Student: This site on human ENPP4 poses a mixed chemical problem: acidic and basic side chains lie among aromatic rings and polar loops, and a nanobody has to replace the hydrogen bonds to water of any polar groups it covers.

The target sequence is: LPPKLLLVSFDGFRADYLKNYEFPHLQNFIKEGVLVEHVKNVFITKTFPNHYSIVTGLYEESHGIVANSMYDAVTKKHFSDSNDKDPFWWNEAVPIWVTNQLQENRSSAAAMWPGTDVPIHDTISSYFMNYNSSVSFEERLNNITMWLNNSNPPVTFATLYWEEPDASGHKYGPEDKENMSRVLKKIDDLIGDLVQRLKMLGLWENLNVIITSDHGMTQCSQDRLINLDSCIDHSYYTLIDLSPVAAILPKINRTEVYNKLKNCSPHMNVYLKEDIPNRFYYQHNDRIQPIILVADEGWTIVLNESSQKLGDHGYDNSLPSMHPFLAAHGPAFHKGYKHSTINIVDIYPMMCHILGLKPHPNNGTFGHTKCLLVDQWCI

The starting nanobody is: EVQLVESGGGVVQPGRSLRLSCAASGFTFDDYAMHWVRQAPGKGLEWIGNIYESGSTFYNPSLKSLVTISRDDSTNTLYLQMNSLRAEDTAIYYCARGYTVYFRSGEYKTKFDYWGKGTLVTVSS

Structure prediction before any mutation:
């Protein structure tokens, strides 16, 4: 009987929300399983890159999804949330659901996880939903549980994605205790519904479940804006992505564009591509533009306009505010174990181990997560 | 029934101040962001700013030194304070209820689902 794994992401779930808000259902899940208090994610700390890093074990430069907005100068292709289905963007890596369903007598299912509605290496998830943010969590859960319970060949790997608390974090900011408390209570109720549904269908005892996220959230302010239009004329560059990591494609000499930007604000670092700090692992891909601008935490790069966001993410991945958490429960995991930190790329080799899959070459370290697993010697 | 009723418009001399009000009814005012928008003669709509249910305000950068938006949730009233009025501030001023959709990309769009009929402000000697 092959092991089964459900991977769940609540977008923008900052790690310290667990300490600062009440989660009776999630805490019950953790009490009977494992918790990783901080997951160090990859730079840039954005949704599409980090979701793909979880399922490939690769840094962004290696898997090719380097931002939520990308441009390829050779093919003239653009990537965005509304234009994300071209396999060209995703084919620089092999995500775990592809590897899984190519095994004999296995299939994969997906409810809205980024990339799962795209054929990657000519392979699309065996069961999937086309992305549509209007589809309720209940409907996503209904589809996933139906596929886990009734598919032939059996679904052994499933993913489920939900847009909160990211959307509300952008709207209110993480410091708005009243509104964030209401939002996070709703998410805890959804986790309760998930666990209850799995128990009612007889899936709970033999299914491994990981609940994690892609990044956190930091507070923004109208007092912390960097007006790019005050530093450089639009005609000198093409803007591929804006904030908090701007991706700049020069239309004139690159050095001239760099010189116009380097003193624009003390709250922004300006990097030529070759000067991007090595610790970011964010340099060796043609989709990374020749100049990037990295705002300090809580600062917003704008084009002579205000921002409607009171919270944002995408900043330096060393910032605790950018880190999500990971919780897990199931036959592969210890009960009541707490671990301080892993790297987000470590999740992939752990998942491959749980599923009995040979991982593709990746940046994760299995040893970082082996203490979570019952079949491993931790000490 | 959602209703938004602006008041406080009229003729005012250049350099003076004016406060506009918008009385809201038919919905839970505390739960919504509220906006001010104006339209000068022969011009398109110009967004002035908003105030979220939390009290946080955002302004059109070209107007931010001239205007202040506030709300009183106990009376369901939205306010626009305008200072140092100029002839080019002559416009119909609308209050609007909006909602903002935030996408997983980090992009957002604001839509206005209810509008008042507007109040005319004329800045003239």
């Amino acid at each position: 009987l092959p092991p089964k794994l459900l991977l769940v992401s609540f977008d923008g779930f900052r790690a310290d929300y667990l300490k600062n808000y009440e989660f009776p259902h999630l805490q019950n899940f953790i009490k009977e399983g494992v918790l990783v208090e901080h997951v160090k994610n990859v730079f840039i700390t954005k949704t599409f890159p980090n979701h793909y890093s979880i399922v490939t074990g690769l840094y962004e430069e290696s898997h090719g999804i380097v931002a939520n907005s990308m441009y390829d100068a050779v093919t003239k292709k653009h990537f965005s949330d509304s234009n994300d289905k071209d396999p060209f963007w995703w084919n620089e890596a092999v995500p775990i659901w592809v590897t899984n369903q190519l095994q004999e007598n296995r299939s994969s299912a997906a409810a809205m996880w980024p990339g799962t509605d795209v054929p990657i290496h000519d392979t699309i998830s065996s069961y999937f939903m086309n992305y549509n943010s209007s589809v309720s969590f209940e409907e996503r859960l209904n589809n996933i549980t139906m596929w886990l319970n009734n598919s032939n060949p059996p679904v052994t790997f499933a993913t489920l994605y939900w847009e909160e608390p990211d959307a509300s974090g952008h709207k209110y900011g993480p410091e708005d205790k009243e509104n964030m408390s209401r939002v996070l209570k709703k998410i805890d109720d959804l986790i309760g519904d998930l666990v209850q549904r799995l128990k009612m269908l007889g899936l709970w005892e033999n299914l491994n479940v990981i609940i994690t996220s892609d990044h956190g959230m930091t507070q923004c302010s109208q007092d912390r804006l960097i007006n790019l239009d005050s530093c450089i004329d639009h005609s000198y560059y093409t803007l591929i992505d804006l904030s908090p990591v701007a991706a700049i494609l020069p239309k004139i000499n690159r050095t001239e564009v760099y010189n116009k930007l380097k003193n624009c604000s003390p709250h922004m670092n300006v990097y030529l591509k070759e000067d991007i700090p090595n610790r970011f692992y964010y340099q060796h891909n043609d989709r990374i533009q020749p100049i990037i601008l990295v705002a300090d935490e809580g600062w917003t790069i704008v084009l002579n306009e205000s921002s409607q966001k009171l919270g944002d993410h995408g900043y330096d991945n060393s910032l605790p505010s950018m880190h999500p958490f990971l919780a897990a429960h199931g036959p592969a995991f210890h009960k009541g174990y707490k671990h301080s930190t892993i790297n987000i790329v470590d999740i992939y080799p752990m998942m491959c181990h749980i599923l009995g899959l040979k991982p593709h070459p990746n940046n994760g370290t299995f040893g970082h997560t082996k203490c979570l697993l019952v079949d491993q010697w931790c000490i | 029934e959602v209703q938004l009723v602006e008041s406080g418009g009229g003729v005012v001399q250049p350099g003076r101040s004016l406060r506009l009000s918008c009385a809201a009814s038919g919905f839970t005012f505390d739960d919504y962001a509220m906006h001010w928008v104006r339209q000068a003669p022969g011009k398109g709509l110009e967004w002035i700013g908003n105030i979220y249910e939390s009290g946080s305000t955002f302004y059109n950068p070209s107007l931010k030194s001239l205007v202040t938006i506030s709300r009183d949730d106990s009376t369901n009233t939205l306010y626009l304070q305008m200072n140092s009025l100029r002839a080019e501030d002559t416009a119909i001023y609308y209050c609007a209820r909006g909602y903002t959709v935030y996408f997983r990309s980090g992009e957002y769009k604001t839509k206005f689902d209810y509008w008042g009929k507007g109040t005319l402000v004329t800045v003239s000697s």

How do they meet?

Tutor: All structures here are computed, and every effect on binding is a judgment from a model's assessment of the interface, not a measurement. Numbering runs sequentially along each chain, without an antibody scheme. In the binder's CDR3 loop, Arg104 forms salt bridges with target Asp81 and Asp84. In CDR2, Glu53 pairs with target Lys171. Binder Asn50, Tyr52, Phe58, Tyr102 and Tyr108 gather around target Gln308. This design is our first reference, the best so far, against which a candidate is compared.

Student: What does T57R do in CDR2?

Tutor: Predicted binding is about the same, so the reference stays. Threonine only grazes target Gln222, and the longer, charged arginine finds no lasting partner.

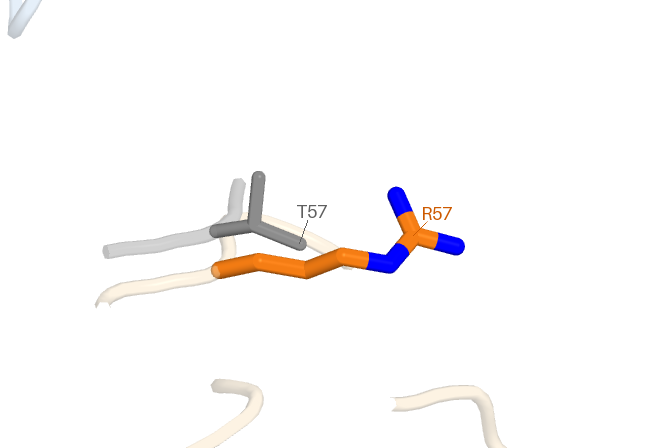
T57R is shown with the old side chain gray and the new one orange; target residues, blue in close-ups, are too distant to appear here. Each close-up shows one of several predicted models, with close polar atoms joined by dashes; the discussion ignores those that don't recur across predictions.

Student: And F103L, in CDR3?

Tutor: The calculation has no clear preference, and the mutation is not kept. Either side chain merely brushes target Asp81 and Asp166, suggesting that the ring is dispensable. Elsewhere, binder Lys64 gains a salt bridge to target Glu305, while binder Glu53 loses its bridge to target Lys171.

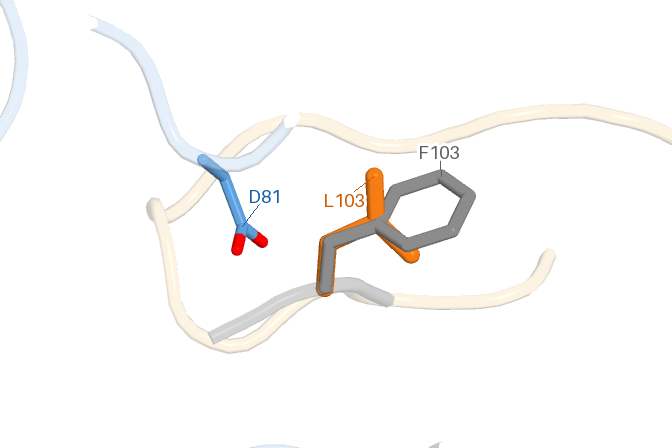
F103L is shown with target Asp81.

Student: What about S54T/Y102W/F103L?

Tutor: This candidate is predicted to bind more tightly and becomes the reference. In CDR2, Ser54 hardly reaches target Asp176, whereas Thr54 rests against target Tyr172. In CDR3, Trp102 keeps tyrosine's contacts with target Ala167, His170, Lys171 and Lys309, but loses its hydrogen bond to the Gln308 backbone. The added methyl and broader ring may cover these surfaces better, though neither is tested alone.

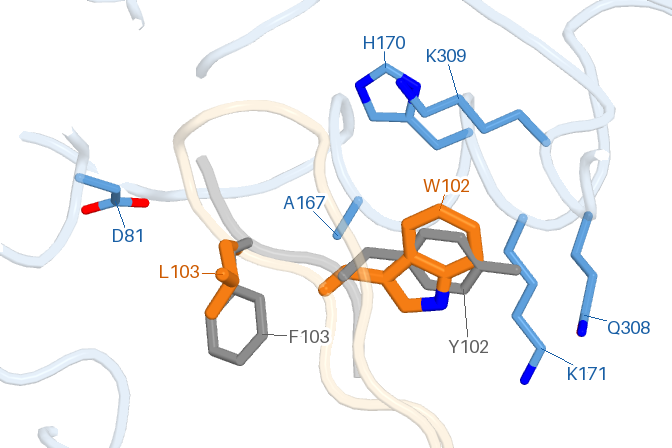
Y102W and F103L are shown with target Asp81, Ala167, His170, Lys171, Gln308 and Lys309.

Student: How does S56L/R104Y/S105N fare?

Tutor: It is strongly disfavored by the calculation, with no reliable placement on the target. In the reference, binder Arg104 bridges target Asp81 and Asp84 and lies against Phe48, Tyr131 and Tyr161. Binder Ser105 hydrogen-bonds through its backbone to target Asn68 and Asp81, while Ser56 in CDR2 only skims target Leu310. Removing a positive charge beside acids is a plausible cause, but the three mutations cannot be separated.

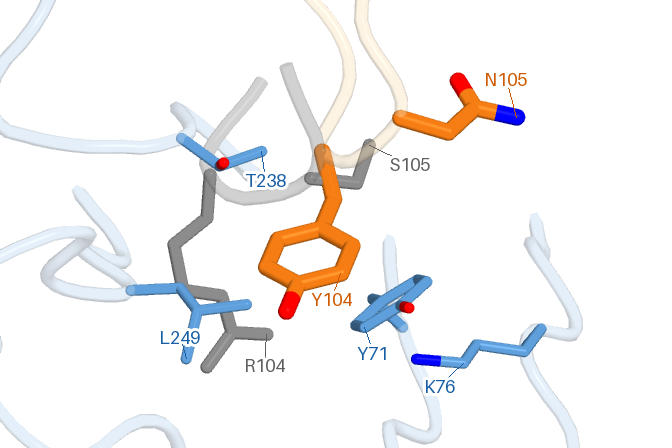
R104Y and S105N are shown with the old binder laid onto the new pose, beside target Tyr71, Lys76, Thr238 and Leu249.

Student: What happens with T54S/T57H/Y99E/K109Q?

Tutor: The calculation favors it, and all four mutations enter the reference. Binder residue 54 gives up its packing against target Tyr172, while binder His57 gains a hydrogen bond from its backbone to target Gln222. CDR3 positions 99 and 109 have no stable target contact before or after. The new bond or the more negative charge might help, but the contacts do not settle it.

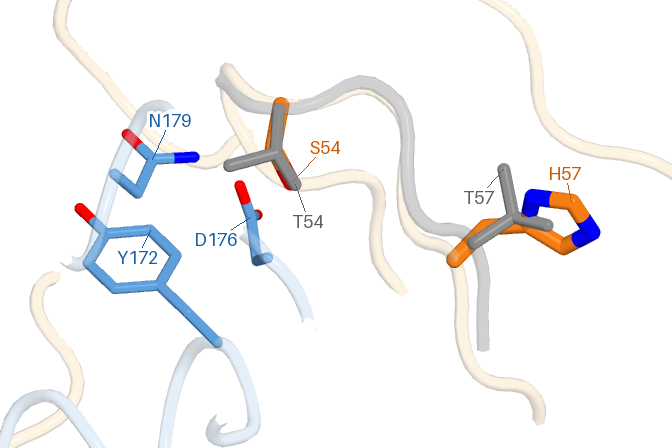
T54S and T57H are shown with target Tyr172, Asp176 and Asn179.

Student: And H57K/T100H?

Tutor: It is predicted to bind far more weakly. Lys57 lacks the backbone bond to target Gln222, and His100 in CDR3 just reaches target Gln308, where threonine has no regular contact. Binder Tyr108 also loses its hydrogen bond to the target's Gln308 backbone and its packing against Lys309. Disturbing that loop contact may matter, though neither mutation can be singled out.

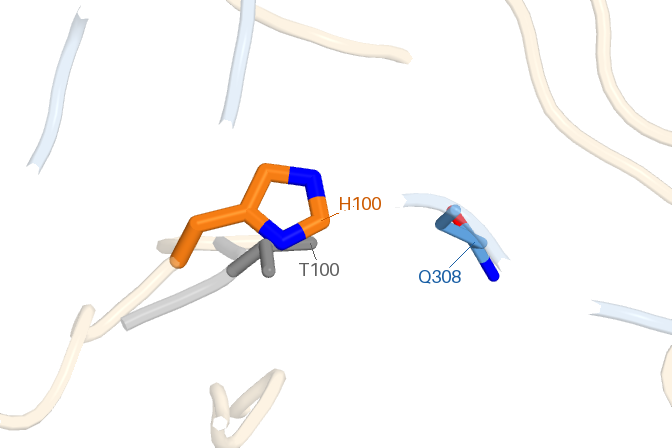
T100H is shown with target Gln308.

Student: What does E53L do by itself?

Tutor: The calculation strongly disfavors it and cannot place the binder with confidence. Glu53 in CDR2 forms a salt bridge with target Lys171, which leucine cannot make. Since this is a single mutation, it is good evidence for glutamate here, probably because of its charge.

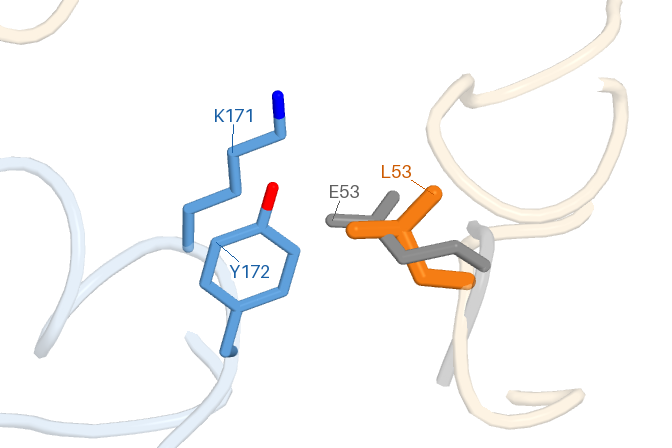
E53L is shown with the old binder laid onto the new pose, beside target Lys171 and Tyr172.

Student: How about A33T/T110I?

Tutor: Predicted binding is essentially unchanged, so the reference stands. Neither original residue holds a target contact. Thr33 in CDR1 now grazes target Lys171, and Ile110 in CDR3 grazes target Gln308. Other contacts trade off: binder Glu53 gains a hydrogen bond to target Tyr172, while binder Glu107 loses a salt bridge to target Lys309.

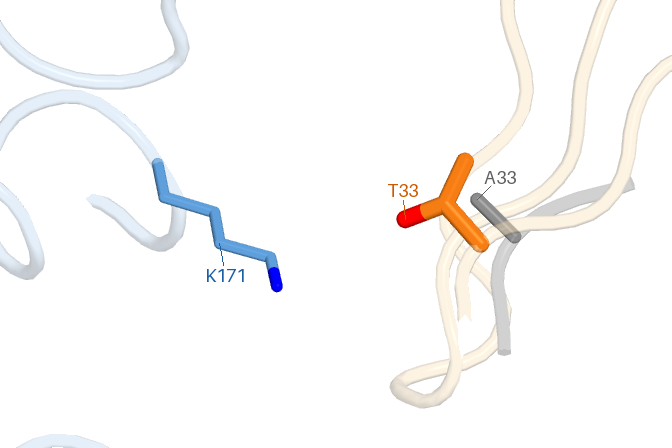
A33T is shown with target Lys171.

Student: What comes of H57K/K111G?

Tutor: Much weaker binding is predicted. The backbone bond from position 57 to target Gln222 disappears, as does binder Tyr52's packing against target Lys171. Position 111 in CDR3 has no lasting target contact either way. Glycine might loosen the loop, but that is an inference, and its effect is not isolated.

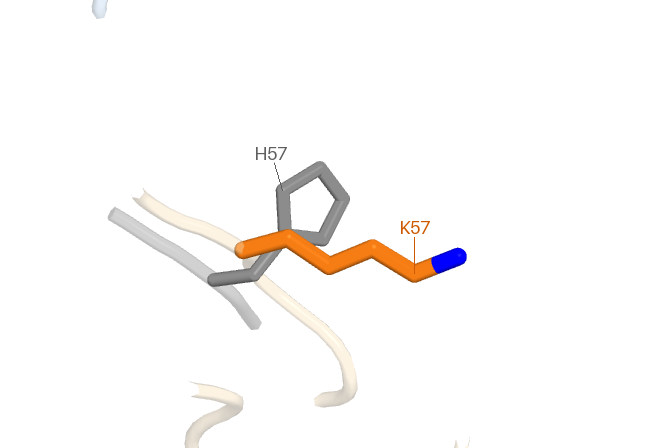
H57K is shown with no target residue near enough to draw.

Student: And S54T/L103K/S105T?

Tutor: This one is favored by the calculation and becomes the reference. Thr54 regains the packing against target Tyr172. Thr105 keeps serine's packing against target Asn68 and Asp81 and adds Phe48, retaining the backbone bond to Asn68 but not to Asp81. Lys103, like leucine, only brushes target Asp81 and Asp166, although its charge may suit them. Each threonine adds a methyl near a target ring, a plausible benefit, but the credit belongs to the set.

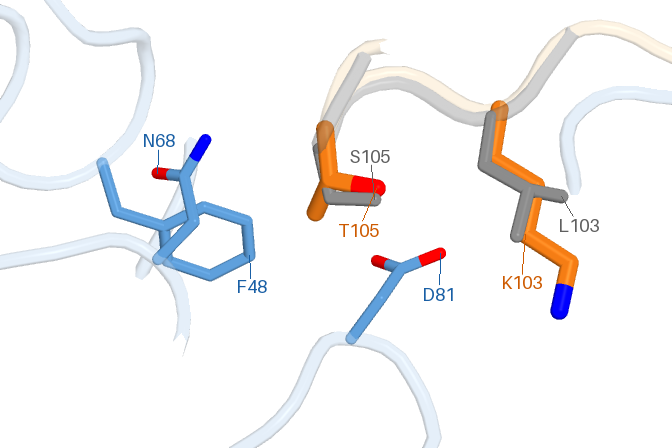
S105T and L103K are shown with target Phe48, Asn68 and Asp81.

Student: What does A33T do alone?

Tutor: The calculation rates it level with the reference, so it is not adopted. Threonine makes a glancing contact with target Lys171 that alanine lacks, apparently too little to matter.

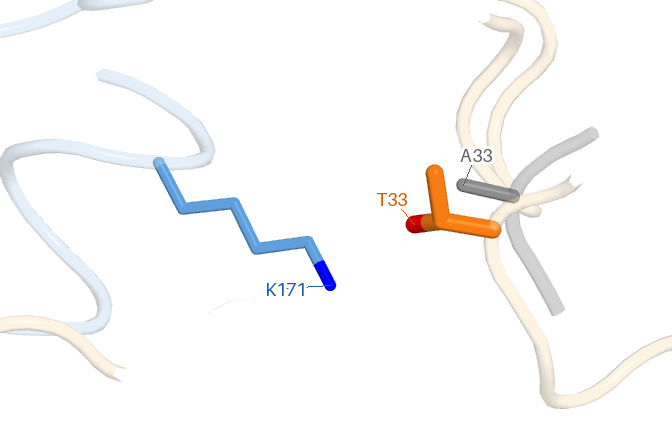
A33T is shown beside target Lys171.

Student: How does T54S/H57K/T105S compare?

Tutor: It is predicted to bind more weakly. Ser54 only skims target Tyr172 and Asn179, and Ser105 loses target Phe48 despite recovering the backbone bond to Asp81. Position 57 has no persistent contact in either this reference or the candidate. The result fits a role for the threonine methyls, without isolating them.

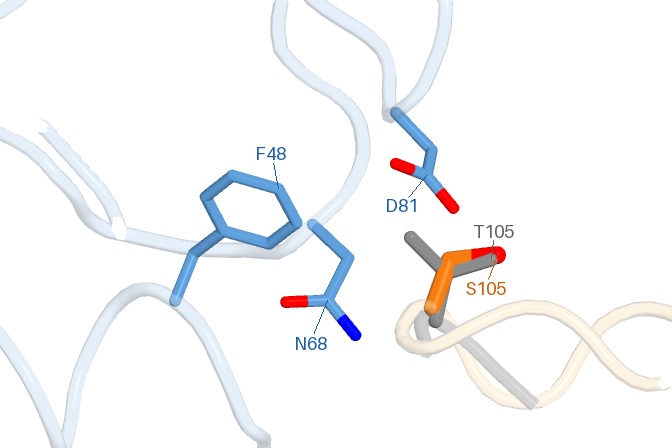
T105S is shown with target Phe48, Asn68 and Asp81.

Student: What about the charge reversal E107R, in CDR3?

Tutor: It is disfavored by the calculation. Glu107 has no steady partner in this reference, and arginine scarcely reaches target Asp81. Contacts shift around it: binder Lys103 gains packing against that aspartate while binder Arg104 loses it, and binder Phe58 leaves target Leu310. Another positive charge may unsettle a loop that already carries Lys103 and Arg104.

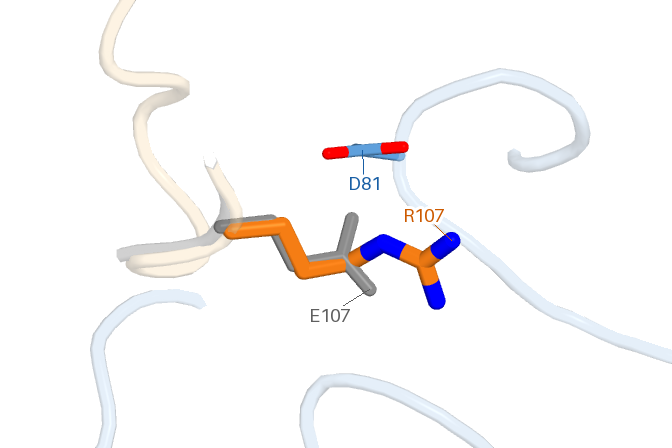
E107R is shown with target Asp81.

Student: And T54N/T105L?

Tutor: Binding is predicted to be far weaker, and no dependable pose emerges. The candidate replaces both the threonine against target Tyr172 and the one among target Phe48, Asn68 and Asp81. Leucine may be too bulky or too nonpolar for the latter spot, though Asn54 could also contribute.

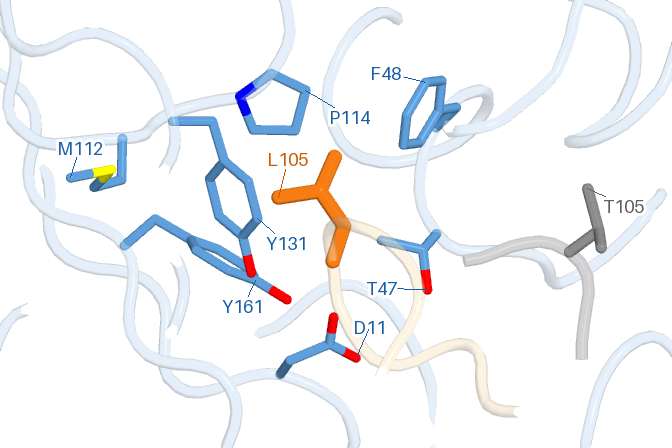
T105L is shown with the old binder laid onto the new pose, near target residues including Thr47, Phe48, Tyr131 and Tyr161.

Student: What happens with A33T/H57K/T110I?

Tutor: It is predicted to bind more tightly and takes over as the reference. Ile110 packs against target Gln308, a contact threonine lacks. Lys57 lightly touches target Gln222, and position 33 stays without a stable partner. Binder Trp47 gains contact with target Ser306, while binder Tyr52 reaches target Leu310 and moves its hydrogen bond to the Gln308 backbone.

Closer packing along that loop may explain the gain. Yet A33T/T110I is neutral on an earlier reference, and H57K appears in three disfavored candidates, so the effects seem to depend on context.

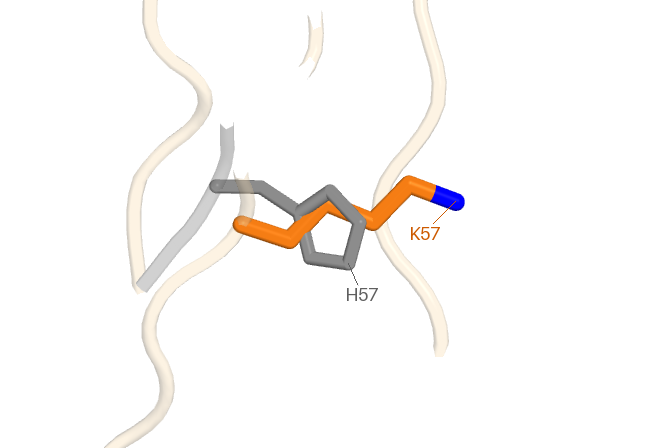
H57K is shown without target residues, none being close enough to draw.

Student: How does F58T/Y108Q fare?

Tutor: The calculation disfavors it heavily and leaves the binding pose uncertain. In the reference, Phe58 in CDR2 lies against target Gln222, Ser307, Gln308 and Leu310. Tyr108 in CDR3 covers target Gln308 and Lys309 and hydrogen-bonds to the Gln308 backbone. Smaller polar side chains probably cannot replace those broad rings, although their separate shares are unknown.

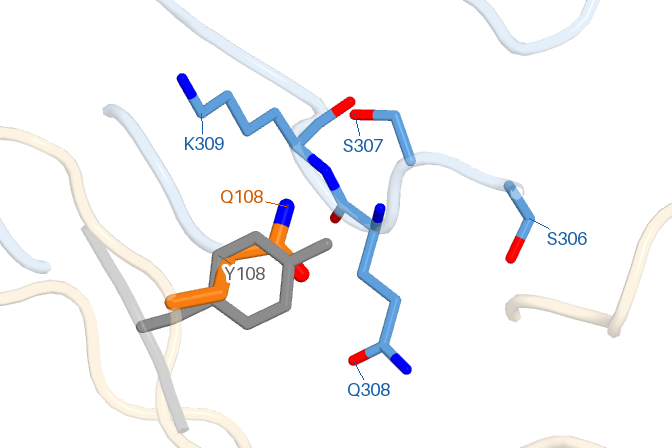
Y108Q is shown with target Ser306, Ser307, Gln308 and Lys309.

Student: And K111E?

Tutor: Slightly weaker binding is predicted, so Lys111 stays. Neither residue holds a contact with the target, which leaves this small loss unexplained.

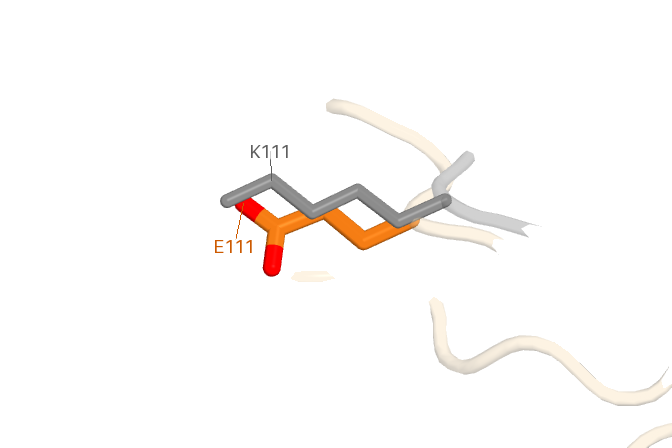
K111E is shown with no target residue close enough to draw.

Student: Which design is best overall?

Tutor: It is the reference reached with A33T/H57K/T110I, which has a confidently modelled interface and is predicted to bind far more tightly than the starting nanobody. Relative to the start, it carries A33T/S54T/T57K/Y99E/Y102W/F103K/S105T/K109Q/T110I.

Its sequence is: EVQLVESGGGVVQPGRSLRLSCAASGFTFDDYTMHWVRQAPGKGLEWIGNIYETGSKFYNPSLKSLVTISRDDSTNTLYLQMNSLRAEDTAIYYCARGETVWKRTGEYQIKFDYWGKGTLVTVSS

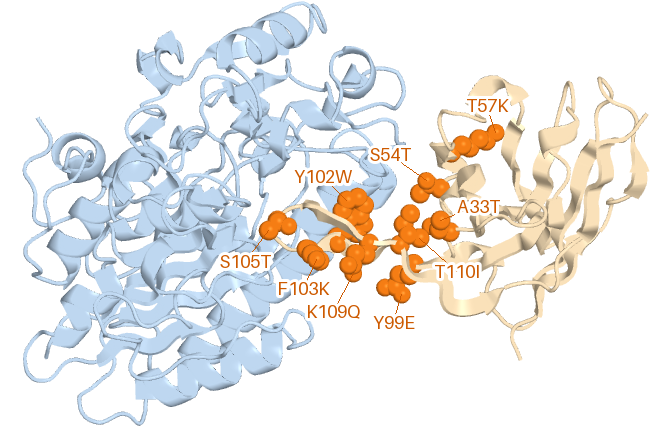
The whole final complex is shown with the target pale blue, the binder pale orange and the side chains that differ from the start as orange spheres.

Student: So what does this target want from a binder?

Tutor: The predictions favor matched charges at two places: binder Glu53 against target Lys171, and binder Arg104 against target Asp81 and Asp84. Only the glutamate has the support of a single mutation.

They also favor broad side chains around the target's Gln308 loop, supplied by binder Tyr52, Phe58, Trp102, Tyr108 and Ile110, with both tyrosines hydrogen-bonding to its backbone. Compact threonines at binder positions 54 and 105 appear to suit target Tyr172 and Phe48, although one favored candidate has serine at both. These preferences rest on modelled contacts and combined mutations. Position 103 seems more tolerant.

The calculation argues against leucine at 53 and arginine at 107, and against combinations that remove Arg104, put asparagine or leucine at 105, or strip the rings from 58 and 108. It also mildly prefers lysine to glutamate at 111, so even a position without a target contact may not be free to change.